An antibody Fv against a DUF2171 domain-containing protein

The target is a DUF2171 domain-containing protein from Hyphomicrobiales incertae sedis, possibly a single domain of it. The site spans an N-terminal loop, an arginine-rich turn between strands, and a short helix with nearby acidic residues. All structures and binding outcomes here are computational predictions, and none comes from an assay.

Target sequence: MADNEQDLPIRPGMTVVGSDGADIGTVERIRRDQIILSAEDSDDELQHAIPLDWVERVSDEVQLDRSADEAMEEWEELA

Starting Fv: VH: QVQLQQSGDDLVKPGASVKLSCKASGYTFTDDSIDWIKQRPGQGLEWIGRILPKRGITYYNEIFKGKATLTVDISSSTAYIQLSSLSSEDSAVYFCARGETGRAGMDYWGQGTSVTVSS VL: DIQMTQSPASLSASVGETVTITCRTSGDIYGDLAWYQQKQGKSPQLLVYNADELEDGVPSRFSGSGSVTQYTLKISSLQPEDFGNYYCQHLHNVVRTFGGGTKVEIK

Modelled complex:
Amino acid sequence: MADNEQDLPIRPGMTVVGSDGADIGTVERIRRDQIILSAEDSDDELQHAIPLDWVERVSDEVQLDRSADEAMEEWEELA
Amino acid sequence: QVQLQQSGDDLVKPGASVKLSCKASGYTFTDDSIDWIKQRPGQGLEWIGRILPKRGITYYNEIFKGKATLTVDISSSTAYIQLSSLSSEDSAVYFCARGETGRAGMDYWGQGTSVTVSS
Amino acid sequence: DIQMTQSPASLSASVGETVTITCRTSGDIYGDLAWYQQKQGKSPQLLVYNADELEDGVPSRFSGSGSVTQYTLKISSLQPEDFGNYYCQHLHNVVRTFGGGTKVEIK
Repeated sequence: MADNEQDLPIRPGMTVVGSDGADIGTVERIRRDQIILSAEDSDDELQHAIPLDWVERVSDEVQLDRSADEAMEEWEELA
Repeated sequence: QVQLQQSGDDLVKPGASVKLSCKASGYTFTDDSIDWIKQRPGQGLEWIGRILPKRGITYYNEIFKGKATLTVDISSSTAYIQLSSLSSEDSAVYFCARGETGRAGMDYWGQGTSVTVSS
Repeated sequence: DIQMTQSPASLSASVGETVTITCRTSGDIYGDLAWYQQKQGKSPQLLVYNADELEDGVPSRFSGSGSVTQYTLKISSLQPEDFGNYYCQHLHNVVRTFGGGTKVEIK
């Protein structure tokens, strides 16, 4: 069902990649205009947040406007 | 200091279109959303939609699809709303507001633009 | 869609009293709720964001609280300048929704 005709939807489970195509993480949800990535680290279970305005293109993946390394240097850690 | 300066009030004929502007200053325009809000006389606040300026991504309240079109001009730090096929129901004050990324609220609001659709 | 109900629609109170306004949602909004004050003829002003965080410059007699599906704005020691309309607003996914508003009248 096409509830939103404005932009391609970002859905849970989609892969987020840098401008270089390198894997950054998986979408858990959107909150406060940020993509919340699934916590894939070890025991600390930290989540990271990516601003929506970093998104360059949405297809079967969410591609950012900066490389994966740049994104991971600038992204926000959530407690 | 953050400021959102809206265009002047308009008197328009039914069936016409109008384009309102909201010029932002005092912050990095592409970092945060610009939201648009309608308020009819004596009534509450109604969210129309929002635009993320960097790529022009828009989200609309379903009832305003086909009525409102949101755009931006990044070079002038200005957001626009175009209202089409105007009727008396569109007579209202229209506000723009900044939605700061990472927060659930809109911290700075324009002064509002009154649109009056003559019968 | 997350539905939201704001109550009461109006209230009257004397200067110095404490009043409470409530917003309830049909599903968890994770504290992604804001409160605004609007005086007649003016733009709304942000009071509280993220359910319980006071915006800079807002008097400390305003406070927000709540979680999951129920959120409140409390105005302690009501002042004459506090009359006007109050609105809650949630942000869910990318969509904002306003509550119906509460008119606060000073006796």

Binder residues carry H: or L: for the heavy or light chain, numbered sequentially along each, and target residues have no prefix. At the start, the light chain and CDR-H3 meet the turn at Arg31 and Arg32, while CDR-H2 reaches Asp7, Asp33, Leu52 to Glu56, and Asp65. Each variant is built on and compared with the incumbent, the best design so far.

The first variant has glycine in place of L:Tyr30 in CDR-L1 and arginine in place of L:His92 in CDR-L3, and it is predicted to be harmful. The tyrosine's backbone hydrogen-bonds to Arg31, whereas the histidine has no lasting contact. The variant cannot be placed reliably on the target. Glycine may loosen the loop, or arginine may repel the basic turn, but the effects cannot be separated.

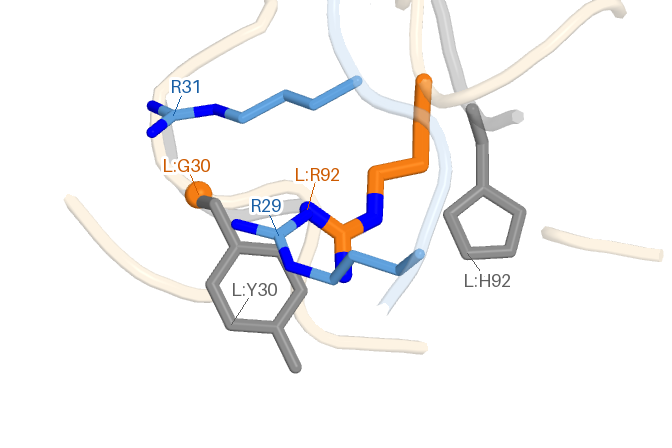
Glycine in place of L:Tyr30 and arginine in place of L:His92, overlaid on the earlier pose near Arg29 and Arg31, with old side chains gray, new ones orange and target residues blue. Here and below, any dashes link polar atoms that lie close in one sampled model; the discussion ignores those that don't recur across predictions.

Histidine in place of H:Lys54 in CDR-H2 is predicted to be harmless, with no clear gain. Lysine packs against Asp53 and forms a salt bridge with Asp65, but lies near the like-charged Arg66. Histidine keeps the packing and sheds both attraction and repulsion, while H:Arg55 gains a salt bridge with Glu56. These changes may roughly cancel, and the incumbent stays.

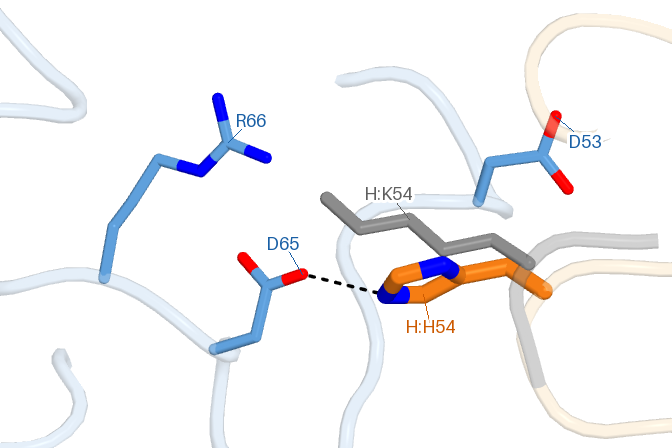
Histidine in place of H:Lys54, with Asp53, Asp65 and Arg66.

Tryptophan in place of L:Gly31 in CDR-L1 leaves predicted stability about the same. Glycine grazes Arg32, and the much larger ring only brushes Arg31 and Arg32. Elsewhere, H:Lys54 gains a hydrogen bond to the Asp53 backbone and H:Thr101 packs on Pro51. The position seems to have spare room, and the substitution is not kept.

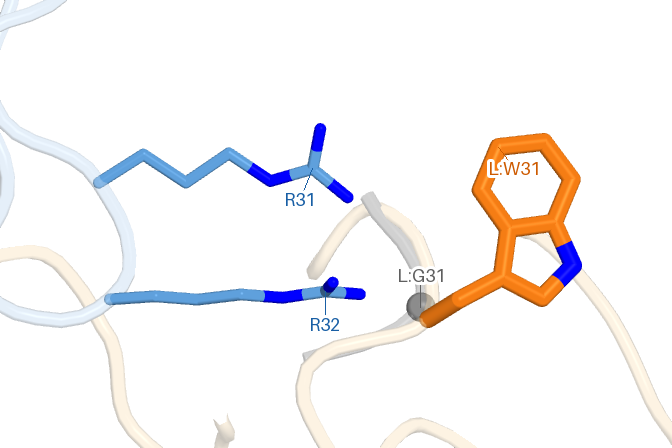
Tryptophan in place of L:Gly31, beside Arg31 and Arg32.

With leucine in place of H:Ile57 in CDR-H2, the prediction is again neutral. Isoleucine skims Asp7, while leucine skims Asn4, Gln6, Leu52 and Val55. Neither packs firmly here, which may explain why the incumbent holds.

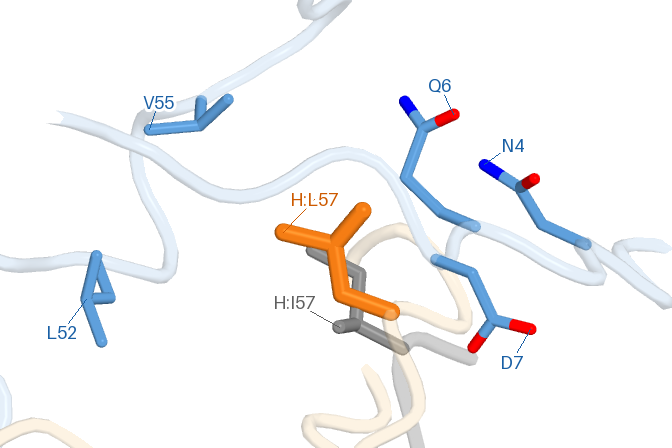
Leucine in place of H:Ile57, with Asn4, Gln6, Asp7, Leu52 and Val55.

Tryptophan in place of L:Asn50 in CDR-L2 is predicted to destabilize the complex. Asparagine rests against Arg32, and with tryptophan no dependable pose emerges. Aromatic rings can stack on arginine, but this one may not fit the space.

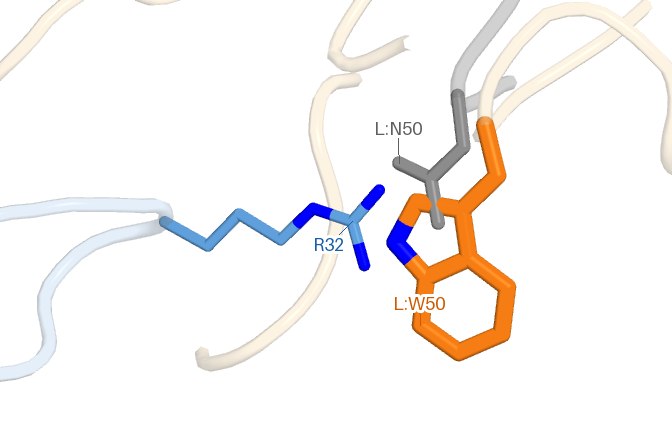
Tryptophan in place of L:Asn50, next to Arg32.

Threonine in place of H:Tyr59 in CDR-H2, together with histidine in place of L:Arg96 in CDR-L3, is predicted to be harmless. Tyrosine lightly touches Asp7 and Leu52, and threonine only Asp7. Histidine trades arginine's faint contact with Asp33 for packing on Arg32. The pose shifts: H:Ser33 and H:Arg50 hydrogen-bond to Arg32, while the salt bridges from H:Arg50 to Asp33 and H:Lys54 to Asp65 disappear. The rearrangement brings no net advantage and is set aside.

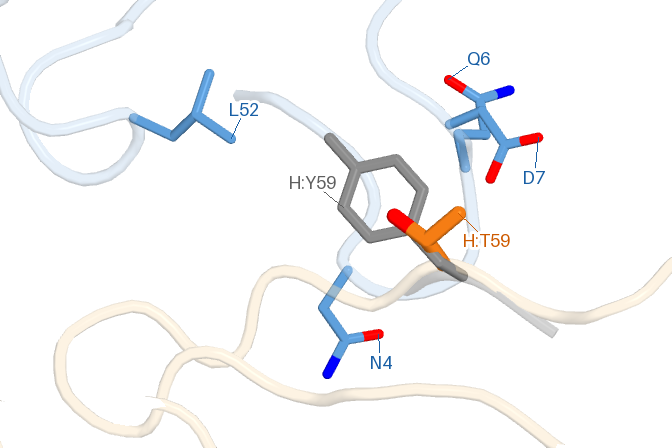
Threonine in place of H:Tyr59, with Asn4, Gln6, Asp7 and Leu52.

Serine in place of H:Arg103 in CDR-H3 is predicted to be harmful. The arginine makes only glancing contact with Arg32, yet without it the pose becomes uncertain. The contacts do not explain this, though the residue might support the loop's shape.

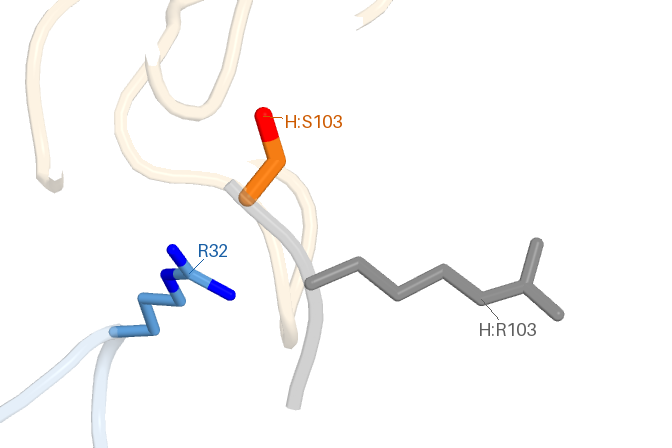
Serine in place of H:Arg103, near Arg32.

The next variant carries tyrosine in place of H:Asp31 in CDR-H1 and leucine in place of H:Gly102 in CDR-H3, a pair predicted to destabilize the complex. The aspartate sits near the like-charged Asp53, and the glycine forms a main-chain hydrogen bond with the Arg32 backbone. No convincing pose remains. Leucine could crowd that close approach, although the tyrosine may also contribute.

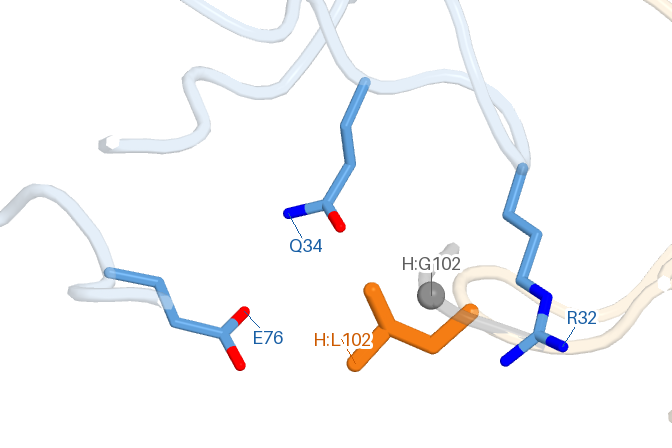
Leucine in place of H:Gly102, with Arg32, Gln34 and Glu76.

Leucine in place of L:Asp32 in CDR-L1 is predicted to be harmful. Aspartate packs against Arg31 and Arg32 and forms salt bridges with both, while the leucine variant has no trustworthy pose. Leucine is similar in shape but uncharged, so the arginines probably need a negative partner here.

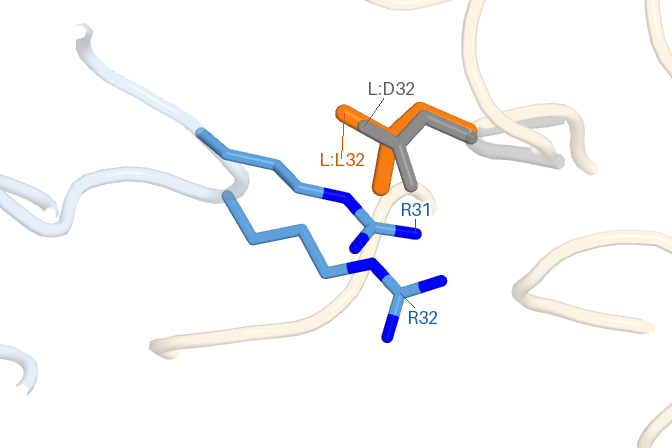
Leucine in place of L:Asp32, overlaid on the earlier pose beside Arg31 and Arg32.

For proline in place of H:Gly102 with tyrosine in place of L:Val94 in CDR-L3, the prediction is a destabilized complex. Glycine's backbone bond to Arg32 and valine's light contact with Ile30 and Leu52 give way to an unresolved pose. Proline restricts the backbone and lacks an amide hydrogen, and tyrosine adds bulk. Both variants that replace this glycine fare worse, which suggests it matters, but neither changes it alone.

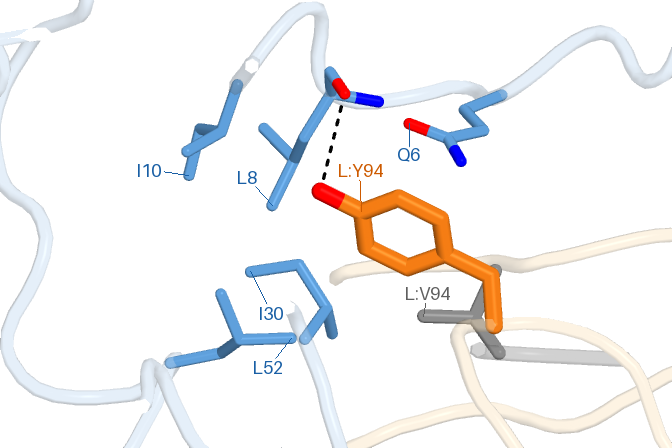
Tyrosine in place of L:Val94, with Gln6, Leu8, Ile10, Ile30 and Leu52.

Tryptophan in place of L:Gly31 returns alongside aspartate in place of L:Asn50, and the combination is predicted to be harmful. Both original residues touch Arg32, and the variant has no reliable placement. Since the tryptophan is tolerated alone, suspicion falls on the aspartate or the pairing. An extra acid near arginine looks attractive, but it might repel L:Asp32.

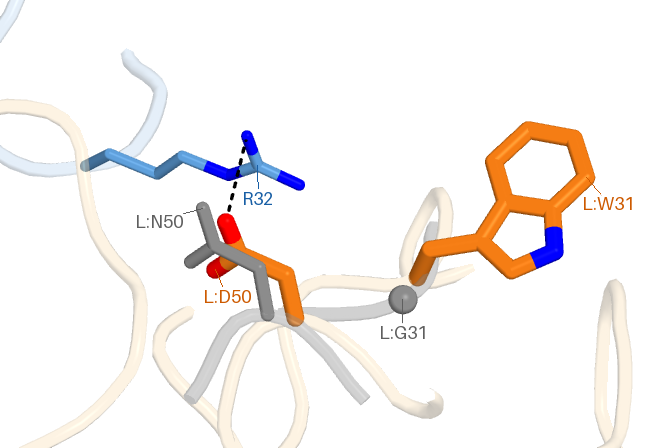
Aspartate in place of L:Asn50 and tryptophan in place of L:Gly31, near Arg32.

Alanine in place of H:Asp107 in CDR-H3 is predicted to stabilize the complex. Neither residue holds a contact with the target. Elsewhere, L:Tyr30 gains packing on Arg31 and H:Lys54 loses its packing on Asp53. The benefit is presumably indirect, through loop shape or less negative charge facing an acidic protein. This variant becomes the incumbent.

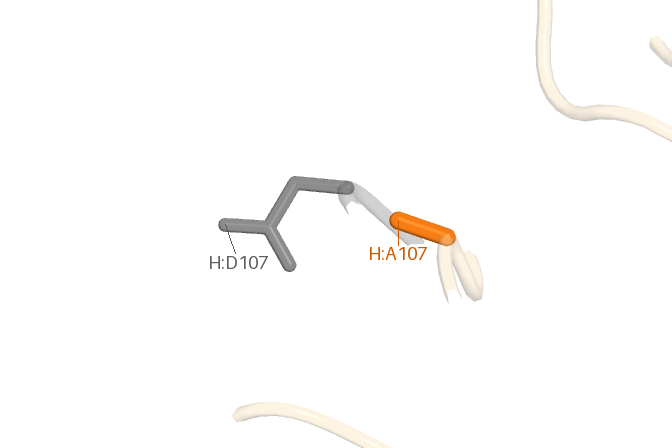
Alanine in place of H:Asp107, with no target residue near enough to draw.

Phenylalanine in place of H:Thr101 in CDR-H3 is predicted to be harmful. Threonine packs on Gln34, whereas the ring lies against Asp33 and Asp53. A nonpolar ring may shield these carboxylates from water while offering little in return.

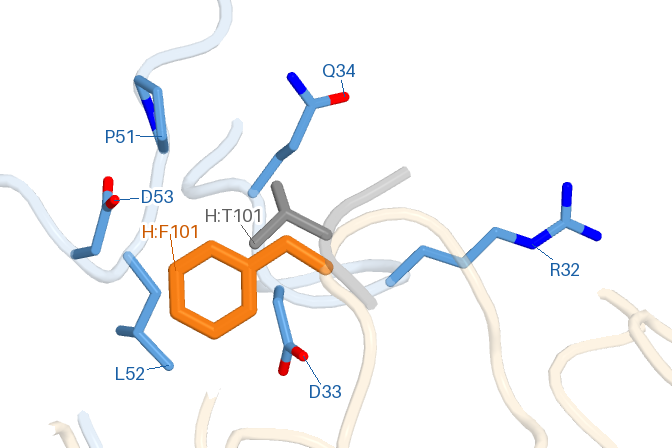
Phenylalanine in place of H:Thr101, among Arg32, Asp33, Gln34 and Asp53.

Asparagine in place of H:Lys54, combined with leucine in place of H:Ile57, is predicted to be helpful. Asparagine preserves the incumbent's hydrogen bond to the Asp53 backbone, replaces the Asp65 salt bridge with a hydrogen bond, and removes the repulsion with Arg66. Isoleucine packs on Val55 in the incumbent, and leucine packs on Asp7 as well. H:Thr69 also gains a hydrogen bond to Asn4. Earlier, leucine alone was neutral, as was histidine at H:54, which lacked these hydrogen bonds. Keeping polar bonds while dropping the charge may therefore be what counts, but asparagine is never tested alone. Both substitutions carry forward.

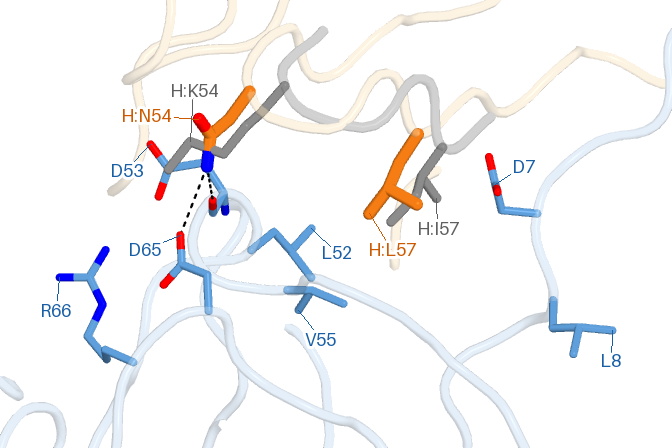
Asparagine in place of H:Lys54 and leucine in place of H:Ile57, with Asp7, Asp53, Val55, Asp65 and Arg66.

Histidine in place of H:Glu100 in CDR-H3, with valine in place of L:Leu91 in CDR-L3, is predicted to destabilize the complex severely. Glutamate only brushes Asp33, leucine packs against Arg32, and the variant yields no credible pose. Shorter valine may leave Arg32 unsupported, or losing the acid may disturb CDR-H3, and either could be responsible.

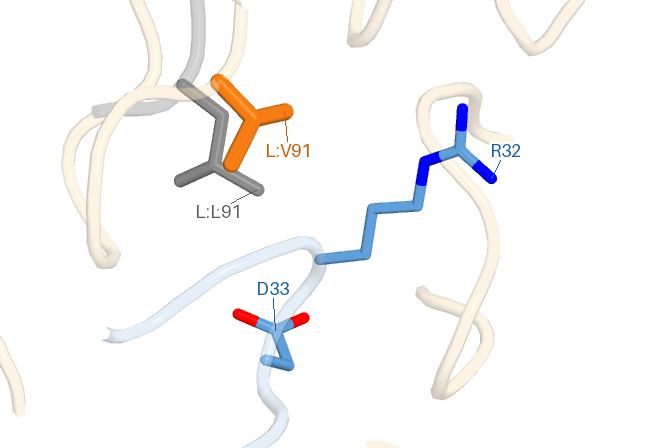
Valine in place of L:Leu91, near Arg32 and Asp33.

Leucine in place of H:Arg50 in CDR-H2 is predicted to stabilize the complex greatly. Arginine forms a salt bridge with Asp33, while leucine merely grazes Leu8. The gains come nearby: H:Leu52 packs on Leu8, H:Thr58 adds a hydrogen bond to Asp7, and H:Tyr59 packs on Gln6. The H:Thr69 bond to Asn4 and the L:Leu91 packing on Arg32 are lost. A smaller, nonpolar residue probably lets the target's N-terminal loop settle against CDR-H2, and this variant takes over as incumbent.

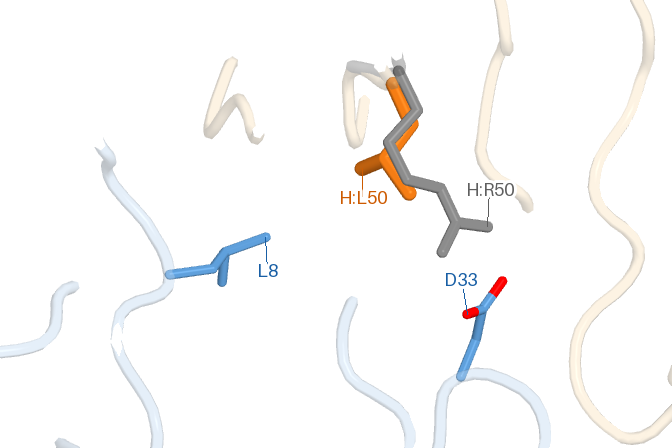
Leucine in place of H:Arg50, with Leu8 and Asp33.

The best design overall carries H:Leu50, H:Asn54, H:Leu57 and H:Ala107. It is predicted to bind far better than the start, with a confidently modelled interface.

Final Fv: VH: QVQLQQSGDDLVKPGASVKLSCKASGYTFTDDSIDWIKQRPGQGLEWIGLILPNRGLTYYNEIFKGKATLTVDISSSTAYIQLSSLSSEDSAVYFCARGETGRAGMAYWGQGTSVTVSS VL: DIQMTQSPASLSASVGETVTITCRTSGDIYGDLAWYQQKQGKSPQLLVYNADELEDGVPSRFSGSGSVTQYTLKISSLQPEDFGNYYCQHLHNVVRTFGGGTKVEIK

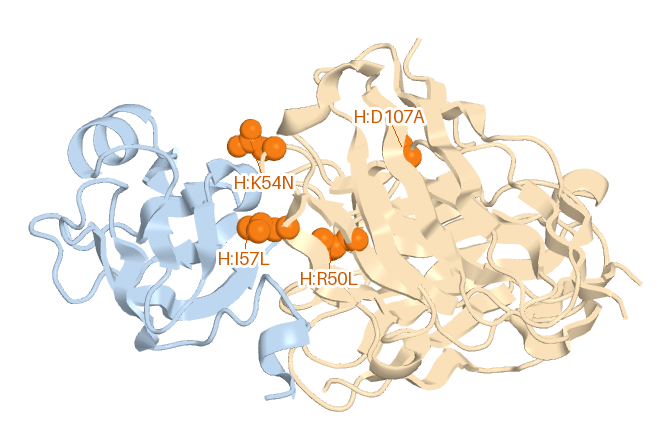
The final complex, with the target pale blue, the binder pale orange and side chains that differ from the start as orange spheres.

At the target's Arg31 and Arg32, the predictions favor an acid at L:32 and a compact neutral residue at L:50. They also favor retaining H:Gly102 and L:Tyr30, whose backbones bond to this turn, along with H:Arg103 and the small polar H:Thr101 against Gln34. In the final model, L:Arg96 supplies the salt bridge to Asp33.

Around Leu8, Leu52 and Val55, the predictions favor a nonpolar face built from leucines at H:50, H:52 and H:57, with H:Tyr59 alongside and H:Thr58 hydrogen-bonding to Asp7. Between Asp65 and Arg66, a neutral hydrogen-bonding residue suits H:54, while H:Arg55 pairs with Glu56. Away from the contact surface, alanine is preferred to aspartate at H:107.

The predictions argue against large rings at L:50 or H:101, against removing the charge at L:32, and against keeping arginine at H:50 merely for its salt bridge.